# Fitting a Minibinder to an AraC Effector-Binding Domain

A site that mixes aromatic rings with charged groups sets a binder two tasks: covering nonpolar surface closely, and leaving polar groups with either a partner or access to water. Our target, an AraC effector-binding domain-containing protein from Bacillales, poses this problem to a helical minibinder of 63 residues. Every structure and binding outcome described here is computed rather than measured.

Target sequence: MEPKVMKKEAFHVIGYQFEANLRGIEEGDLGKKTLARLQENAGSILNKCGNHVYLVQLYPMKEDFNAFEDKFTQIIGYEVSNAIDVPEGAILHTIPENFYVTYTHQGPEAELYKTYDYLYGKWLRENGYAPIRYDMERWDERYKPDDSDNEIDVFIAVQKK

Starting binder: LDWLLGLRPELFYEIFEALERARERRDDGDEDAEDEIRATREFRREIVRLLDEAAEEVRRRRQ

In silico complex, binder last:
Amino acid sequence: MEPKVMKKEAFHVIGYQFEANLRGIEEGDLGKKTLARLQENAGSILNKCGNHVYLVQLYPMKEDFNAFEDKFTQIIGYEVSNAIDVPEGAILHTIPENFYVTYTHQGPEAELYKTYDYLYGKWLRENGYAPIRYDMERWDERYKPDDSDNEIDVFIAVQKK
Amino acid sequence: LDWLLGLRPELFYEIFEALERARERRDDGDEDAEDEIRATREFRREIVRLLDEAAEEVRRRRQ
């Protein structure tokens, strides 16, 4: 599969966010706990656009950012068609219209770093794109993180250089 | 913890930004930029190695 560039219209997610560094995420199992919280409260989130979940990663503007020490924001939520009736404790995040390099990771989630190394470490530069401070993953019925047939759609927000 | 390996893209984002800044400095004639590019590429290789070790440890623990 080859990475592709696509324009994606603005959309909304309702879900839960956390700030943590990589050490904190690993030690606290924060992503798994946040996904479980989202699933437990799915009935309270109206106007879902199917059952897929977005993970949104927002990068800070620090030039000397250290992922092991510095915190960054993750949001795990359902896509919704209307940004109304946000449940108590949940948040609304609106992803703007933008261009994305998209690629479907195939394999266990433990190997997902290889996909990011390929995209950020090679593909973006070779194809003349610059990333713009966030990326996303879409989790749907193909999401089986421990399985070799797991599939995760990756979206890196970009601009043409 | 195994899902965590899939949520480390900011490391690769930061490595990309550091390399782009260093390459711009090299193209502008900064004599130290080549060493910085080399060091940043080595850091990237180390990050990948550490993540590979973590992925192997996660797999081993699930037995």

Each mutant carries one swap in the binder and is compared with the best design so far, initially the starting sequence.

## Mutant 1: R8P

Binder Arg8, in the loop between helices 1 and 2, forms a salt bridge with target Glu26. With proline in its place, the predicted call is that binding is flat.

The pose shifts, and Pro8 rests against target Tyr59, Phe65, Ala67 and Phe72. These gains may be offset by losing the salt bridge and other contacts, including that of binder Phe12 with target Tyr113. The swap is set aside.

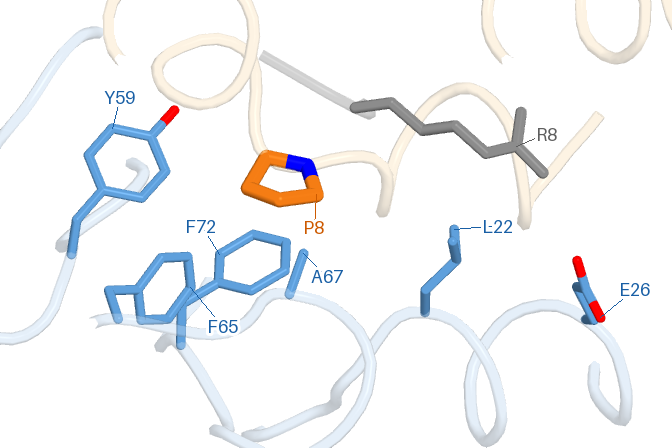
R8P, with the old side chain gray, the new one orange, and target residues including Glu26, Tyr59 and Phe65 blue. In every panel, a dashed line is a polar contact in that particular model; the text counts only contacts that most of the models share.

## Mutant 2: D2S

Binder Asp2, in helix 1, lies near the like charge of target Asp146. Placing a neutral serine here seems inconsequential for predicted binding.

In a shifted pose, Ser2 only grazes target Gln57, Tyr116 and Glu137. Any relief of repulsion is perhaps small or cancelled by the rearrangement, and Asp2 stays.

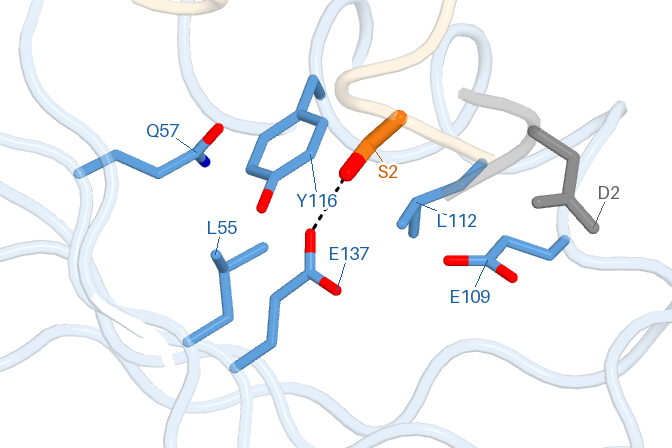
D2S near target Gln57, Tyr116 and Glu137, with the old binder laid onto the new pose.

## Mutant 3: F16M

Binder Phe16, in helix 2, lies against target Tyr120 and Pro131. With methionine here, interaction is predicted to be strongly disfavoured.

No reliable complex emerges, so new contacts cannot be assigned. A flexible chain plausibly covers these two rings less well than a rigid, flat one does. We keep Phe16.

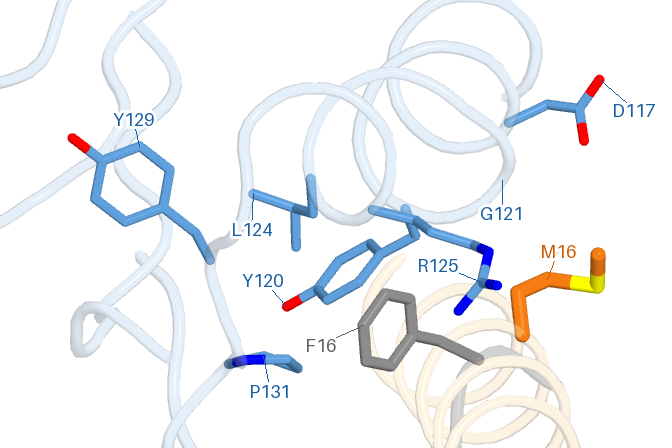
F16M laid onto the earlier pose, near target Tyr120, Arg125 and Pro131.

## Mutant 4: D52Y

Binder Asp52, in helix 3, hydrogen-bonds to target Tyr113. The computed verdict on a swap to tyrosine is that binding is sharply down.

The mutant cannot be placed with confidence. A bulky phenol may be unable to reproduce the bond made by a compact carboxylate, and Asp52 is retained.

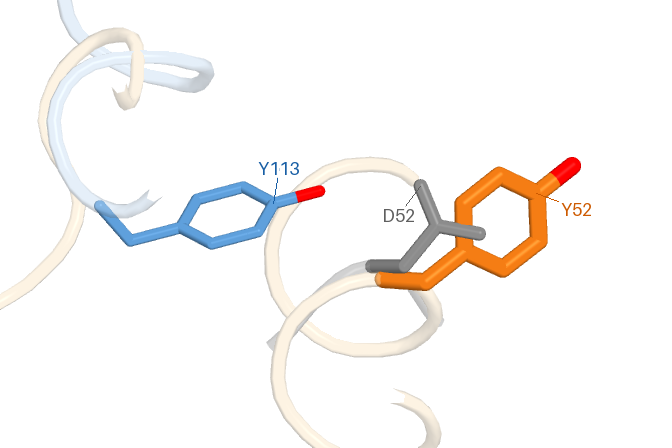
D52Y laid onto the earlier pose, beside target Tyr113.

## Mutant 5: P9Y

Binder Pro9 begins helix 2 and touches target Gln57 and Tyr116. Tyrosine at this position appears highly unfavourable to modelled binding.

The binder's position is again uncertain. Proline suits the first turn of a helix and takes little room, so tyrosine could both loosen the backbone and crowd the interface. Pro9 remains.

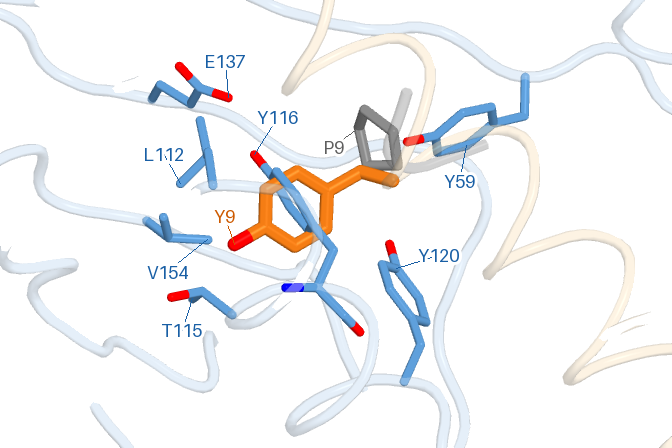
P9Y laid onto the earlier pose, among target Tyr59, Tyr116 and Tyr120.

## Mutant 6: E10I

Binder Glu10, in helix 2, sits against target Leu22, Tyr59 and Phe72. Under the isoleucine variant, interaction is expected to be strongly favoured.

Ile10 keeps those neighbours and adds target Phe65 and Ala67. Stripping water from a carboxylate is costly without a countercharge, so a branched hydrocarbon probably suits this nonpolar patch much better. The E10I mutant becomes the best design so far.

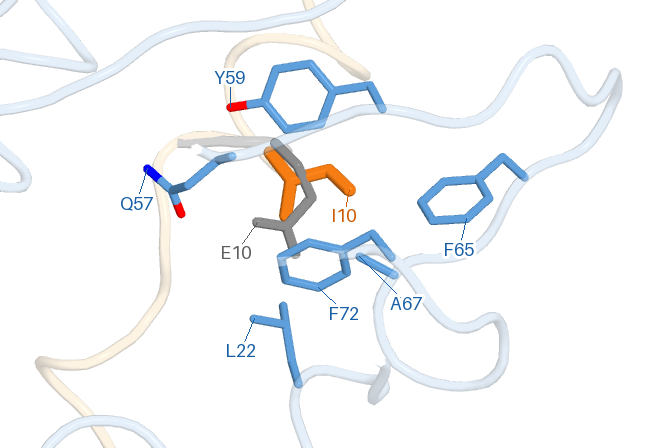
E10I among target Leu22, Tyr59, Phe65, Ala67 and Phe72.

## Mutant 7: I10Y

Binder Ile10, which touches target Leu22, Tyr59, Phe65, Ala67 and Phe72, is now swapped for tyrosine. The prediction is that binding is down.

Tyr10 keeps most of the patch but loses target Leu22, and binder Glu14 loses a hydrogen bond to the backbone of target Ala67. The larger, more polar ring seems a poorer fit despite its aromatic neighbours. Ile10 stays.

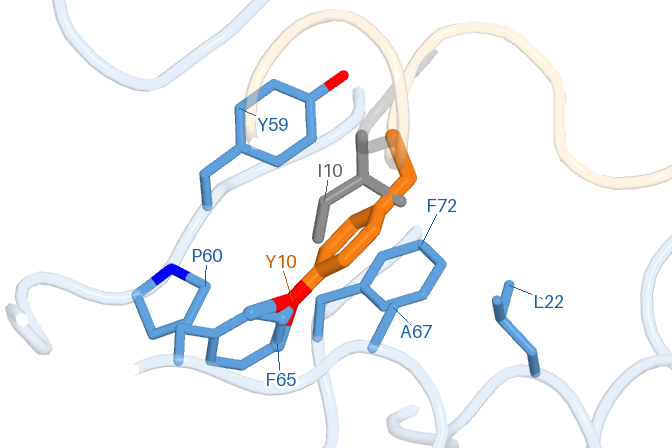
I10Y beside target Leu22, Tyr59, Phe65 and Phe72.

## Mutant 8: L11A

Binder Leu11, in helix 2, contacts target Leu22 and Phe68. Trimming it to alanine seems very unfavourable to predicted binding.

Ala11 makes no lasting contact with the target, presumably because a methyl group cannot reach far enough. New salt bridges from binder Arg8 to target Glu109 and Glu137 do not make up the difference, so Leu11 is kept.

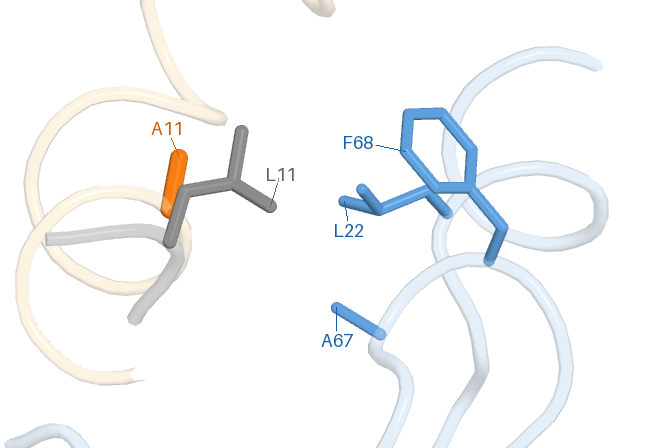
L11A near target Leu22, Ala67 and Phe68.

## Mutant 9: F16Y

Binder Phe16 now touches target Tyr120, Arg125, Ala130 and Pro131. With tyrosine here, interaction is predicted to be essentially unaffected.

Tyr16 hydrogen-bonds to target Asp117 and meets Tyr120 and Gly121, while binder Arg44 loses its hold on Gly121, perhaps an even trade. The contrast with methionine, though tested in a different background, suggests that the ring matters. Phe16 is carried forward.

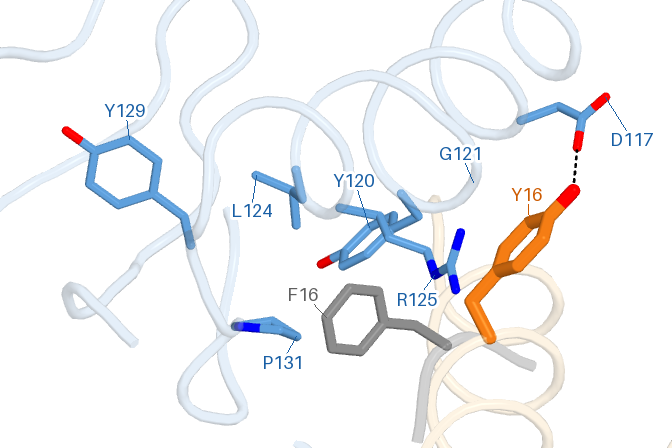
F16Y beside target Asp117, Tyr120 and Gly121.

## Mutant 10: F12T

Binder Phe12, in helix 2, spans Tyr113, Tyr116, Asp117 and Tyr120 on a target helix. For threonine, the computed call is that binding is far down.

There is no dependable pose to inspect. Threonine is small, polar and a modest helix former, so it probably cannot replace a ring set among tyrosines. Phe12 stays.

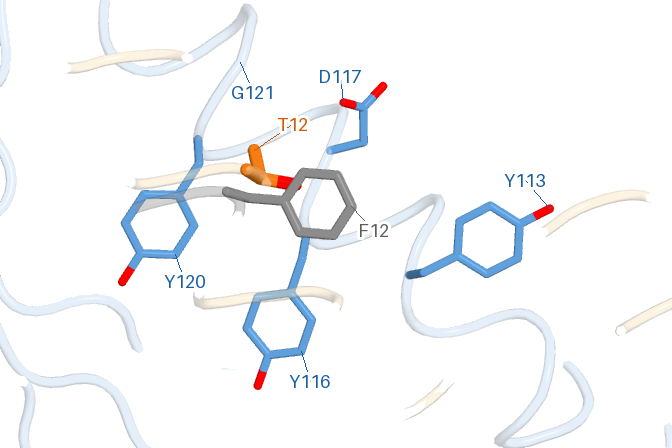
F12T with target Tyr113, Tyr116, Asp117 and Tyr120.

## Mutant 11: I15L

Binder Ile15, in helix 2, has no persistent contact with the target. Its isomer leucine appears unfavourable to modelled binding.

Leu15 also stays clear of the target, but binder Arg44 loses its hydrogen bond to the backbone of target Gly121. Altered packing within the binder is one possible cause. The swap is dropped.

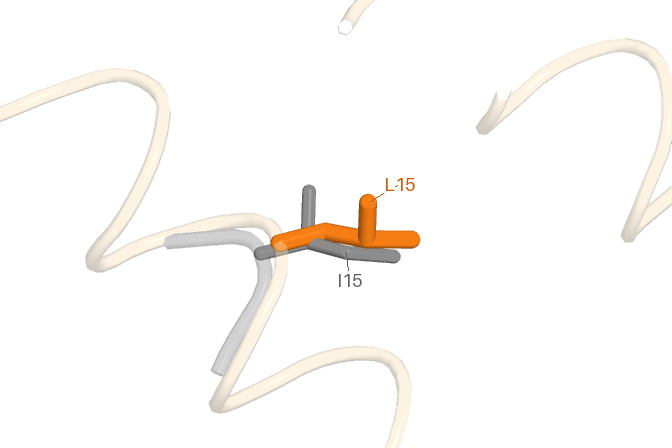
I15L, with no target residue close enough to be drawn.

## Mutant 12: I15V

The same noncontacting Ile15 is shortened to valine, which preserves its branching. Under this variant, interaction is expected to be disfavoured.

Val15 does not engage the target either, and the contacts offer no explanation. Together, the two swaps hint that the binder's own structure depends on the shape of Ile15, which we retain.

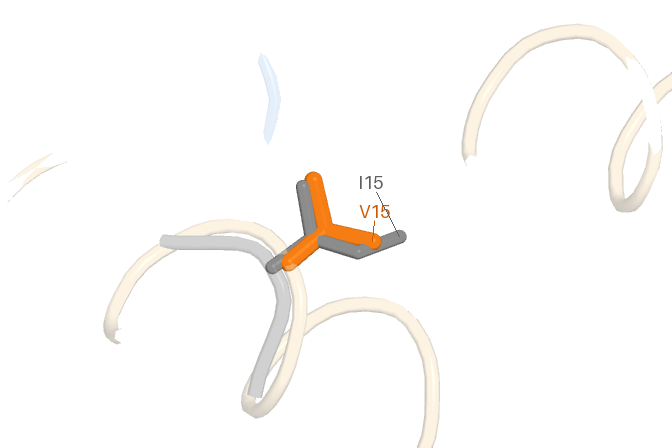
I15V, with no target residue near enough to show.

## Mutant 13: R8P

We return to proline at binder position 8, now with Ile10 present and Arg8 hydrogen-bonded to target Gln74. The predicted call is that binding is up.

The pose shifts, and Pro8 occupies the patch formed by target Tyr59, Phe65, Ala67 and Phe72. Binder Ile10 leaves target Leu22, Ala67 and Phe72 and reaches Tyr120, while binder Trp3 picks up Leu22.

Proline touches the same patch in mutant 1 without benefit. Its value may therefore depend on having a nonpolar neighbour at position 10 that can settle into the adjoining surface. R8P joins E10I in the best design so far.

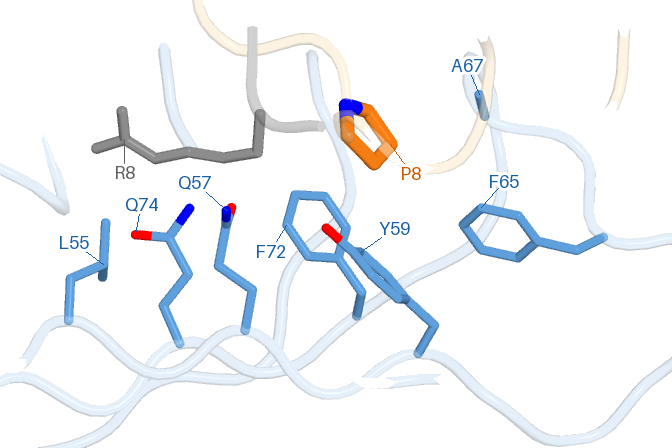
R8P among target Tyr59, Phe65, Ala67, Phe72 and Gln74.

## Mutant 14: I10A

In its new location, binder Ile10 touches target Tyr59, Phe65, Tyr120, Pro131 and Arg133. Alanine here seems strongly unfavourable to computed binding.

The binder shifts, and Ala10 reaches only Tyr59 and Tyr120 of that group. Taken with glutamate and tyrosine, this suggests a need for both nonpolar character and intermediate size. Ile10 remains.

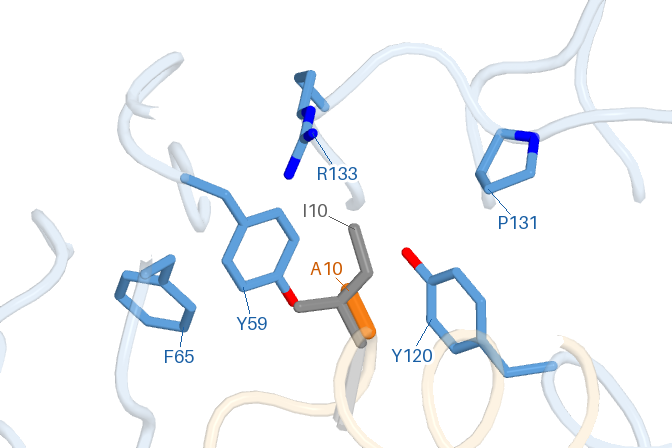
I10A among target Tyr59, Phe65, Tyr120, Pro131 and Arg133.

## Mutant 15: E14V

Binder Glu14, in helix 2, forms a salt bridge with target Arg133. With valine in its place, interaction is predicted to be disfavoured.

Val14 meets target Phe65 in a shifted pose, and binder Pro8 loses target Tyr59. Unlike the original Glu10, this glutamate has a countercharge, which probably makes it worth more than the new nonpolar contact. We keep Glu14.

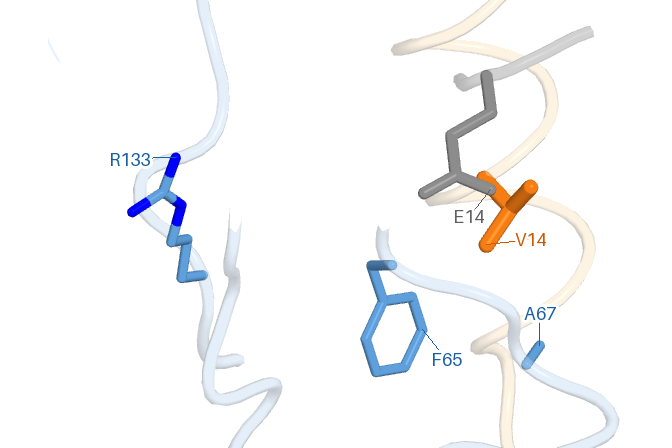
E14V near target Phe65, Ala67 and Arg133.

## Mutant 16: R44H

Binder Arg44, in helix 3, makes a salt bridge with target Asp117. The modelled verdict on histidine is that binding is up.

His44 hydrogen-bonds to the same aspartate, and binder Arg62 gains a hydrogen bond to the backbone of target Asp146. The shorter side chain may let helix 3 sit more comfortably, although the contacts do not establish this. R44H is carried forward.

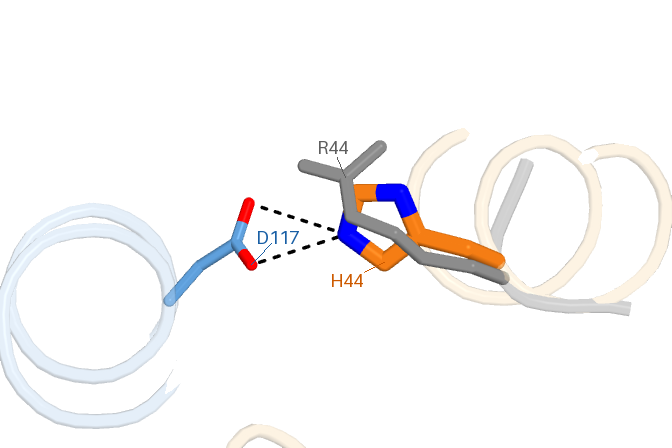
R44H beside target Asp117.

## Mutant 17: F12A

Binder Phe12 now rests on target Tyr113, Tyr116 and Asp117. Alanine, placed in the best design so far, seems highly unfavourable to predicted binding.

Ala12 touches only target Tyr120, and the shifted pose brings binder Arg23 near the like charge of target Arg125. As with threonine, loss of the ring's broad surface is the likely cause. Phe12 is retained.

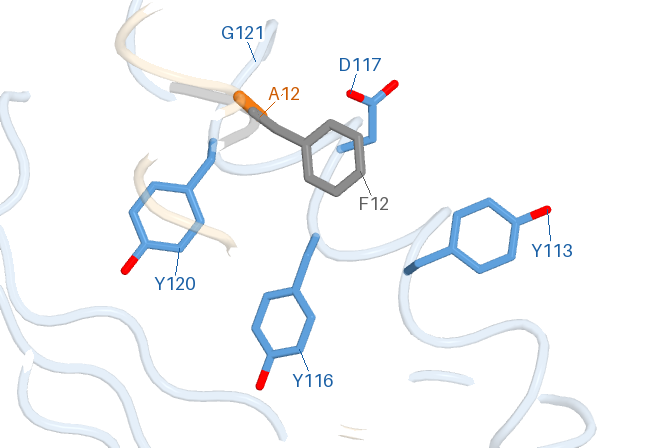
F12A among target Tyr113, Tyr116, Asp117 and Tyr120.

## What this target wants from a binder

The best design overall combines R8P, E10I and R44H. It ranks far above the start in predicted binding, and its interface is modelled with confidence.

Final binder: LDWLLGLPPILFYEIFEALERARERRDDGDEDAEDEIRATREFHREIVRLLDEAAEEVRRRRQ

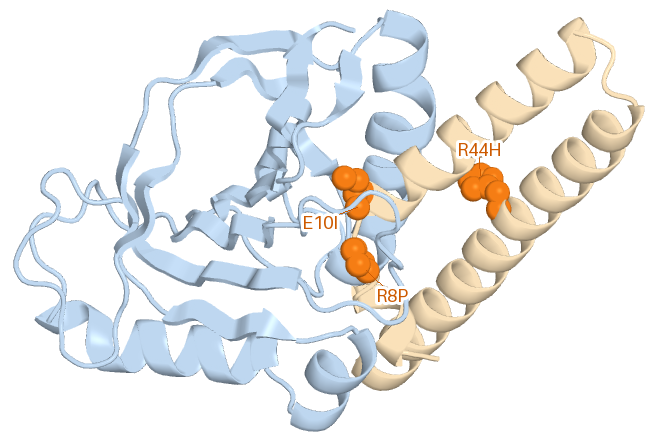
The final complex, with the target pale blue, the binder pale orange, and side chains that differ from the start as orange spheres.

The predictions favour a closely fitted nonpolar centre, built from the binder's first loop and the start of helix 2. Binder Pro8, when paired with the medium-sized Ile10, covers the aromatic patch around target Tyr59 and Phe65. Beside them, the binder does best with a compact Pro9 and with Leu11 long enough to reach target Phe68. Rings are preferred along the target helix running through Tyr113 and Gly121: phenylalanine at binder position 12, and phenylalanine or tyrosine at 16.

Around this centre, the predictions favour polar groups with definite partners: binder Glu14 with target Arg133, binder His44 with target Asp117, and binder Asp52 with target Tyr113. They disfavour an unpaired charge at binder position 10, small side chains at 10, 11 or 12, and tyrosine at 9, 10 or 52. They also favour leaving binder Ile15 alone, even though it makes no lasting contact with the target.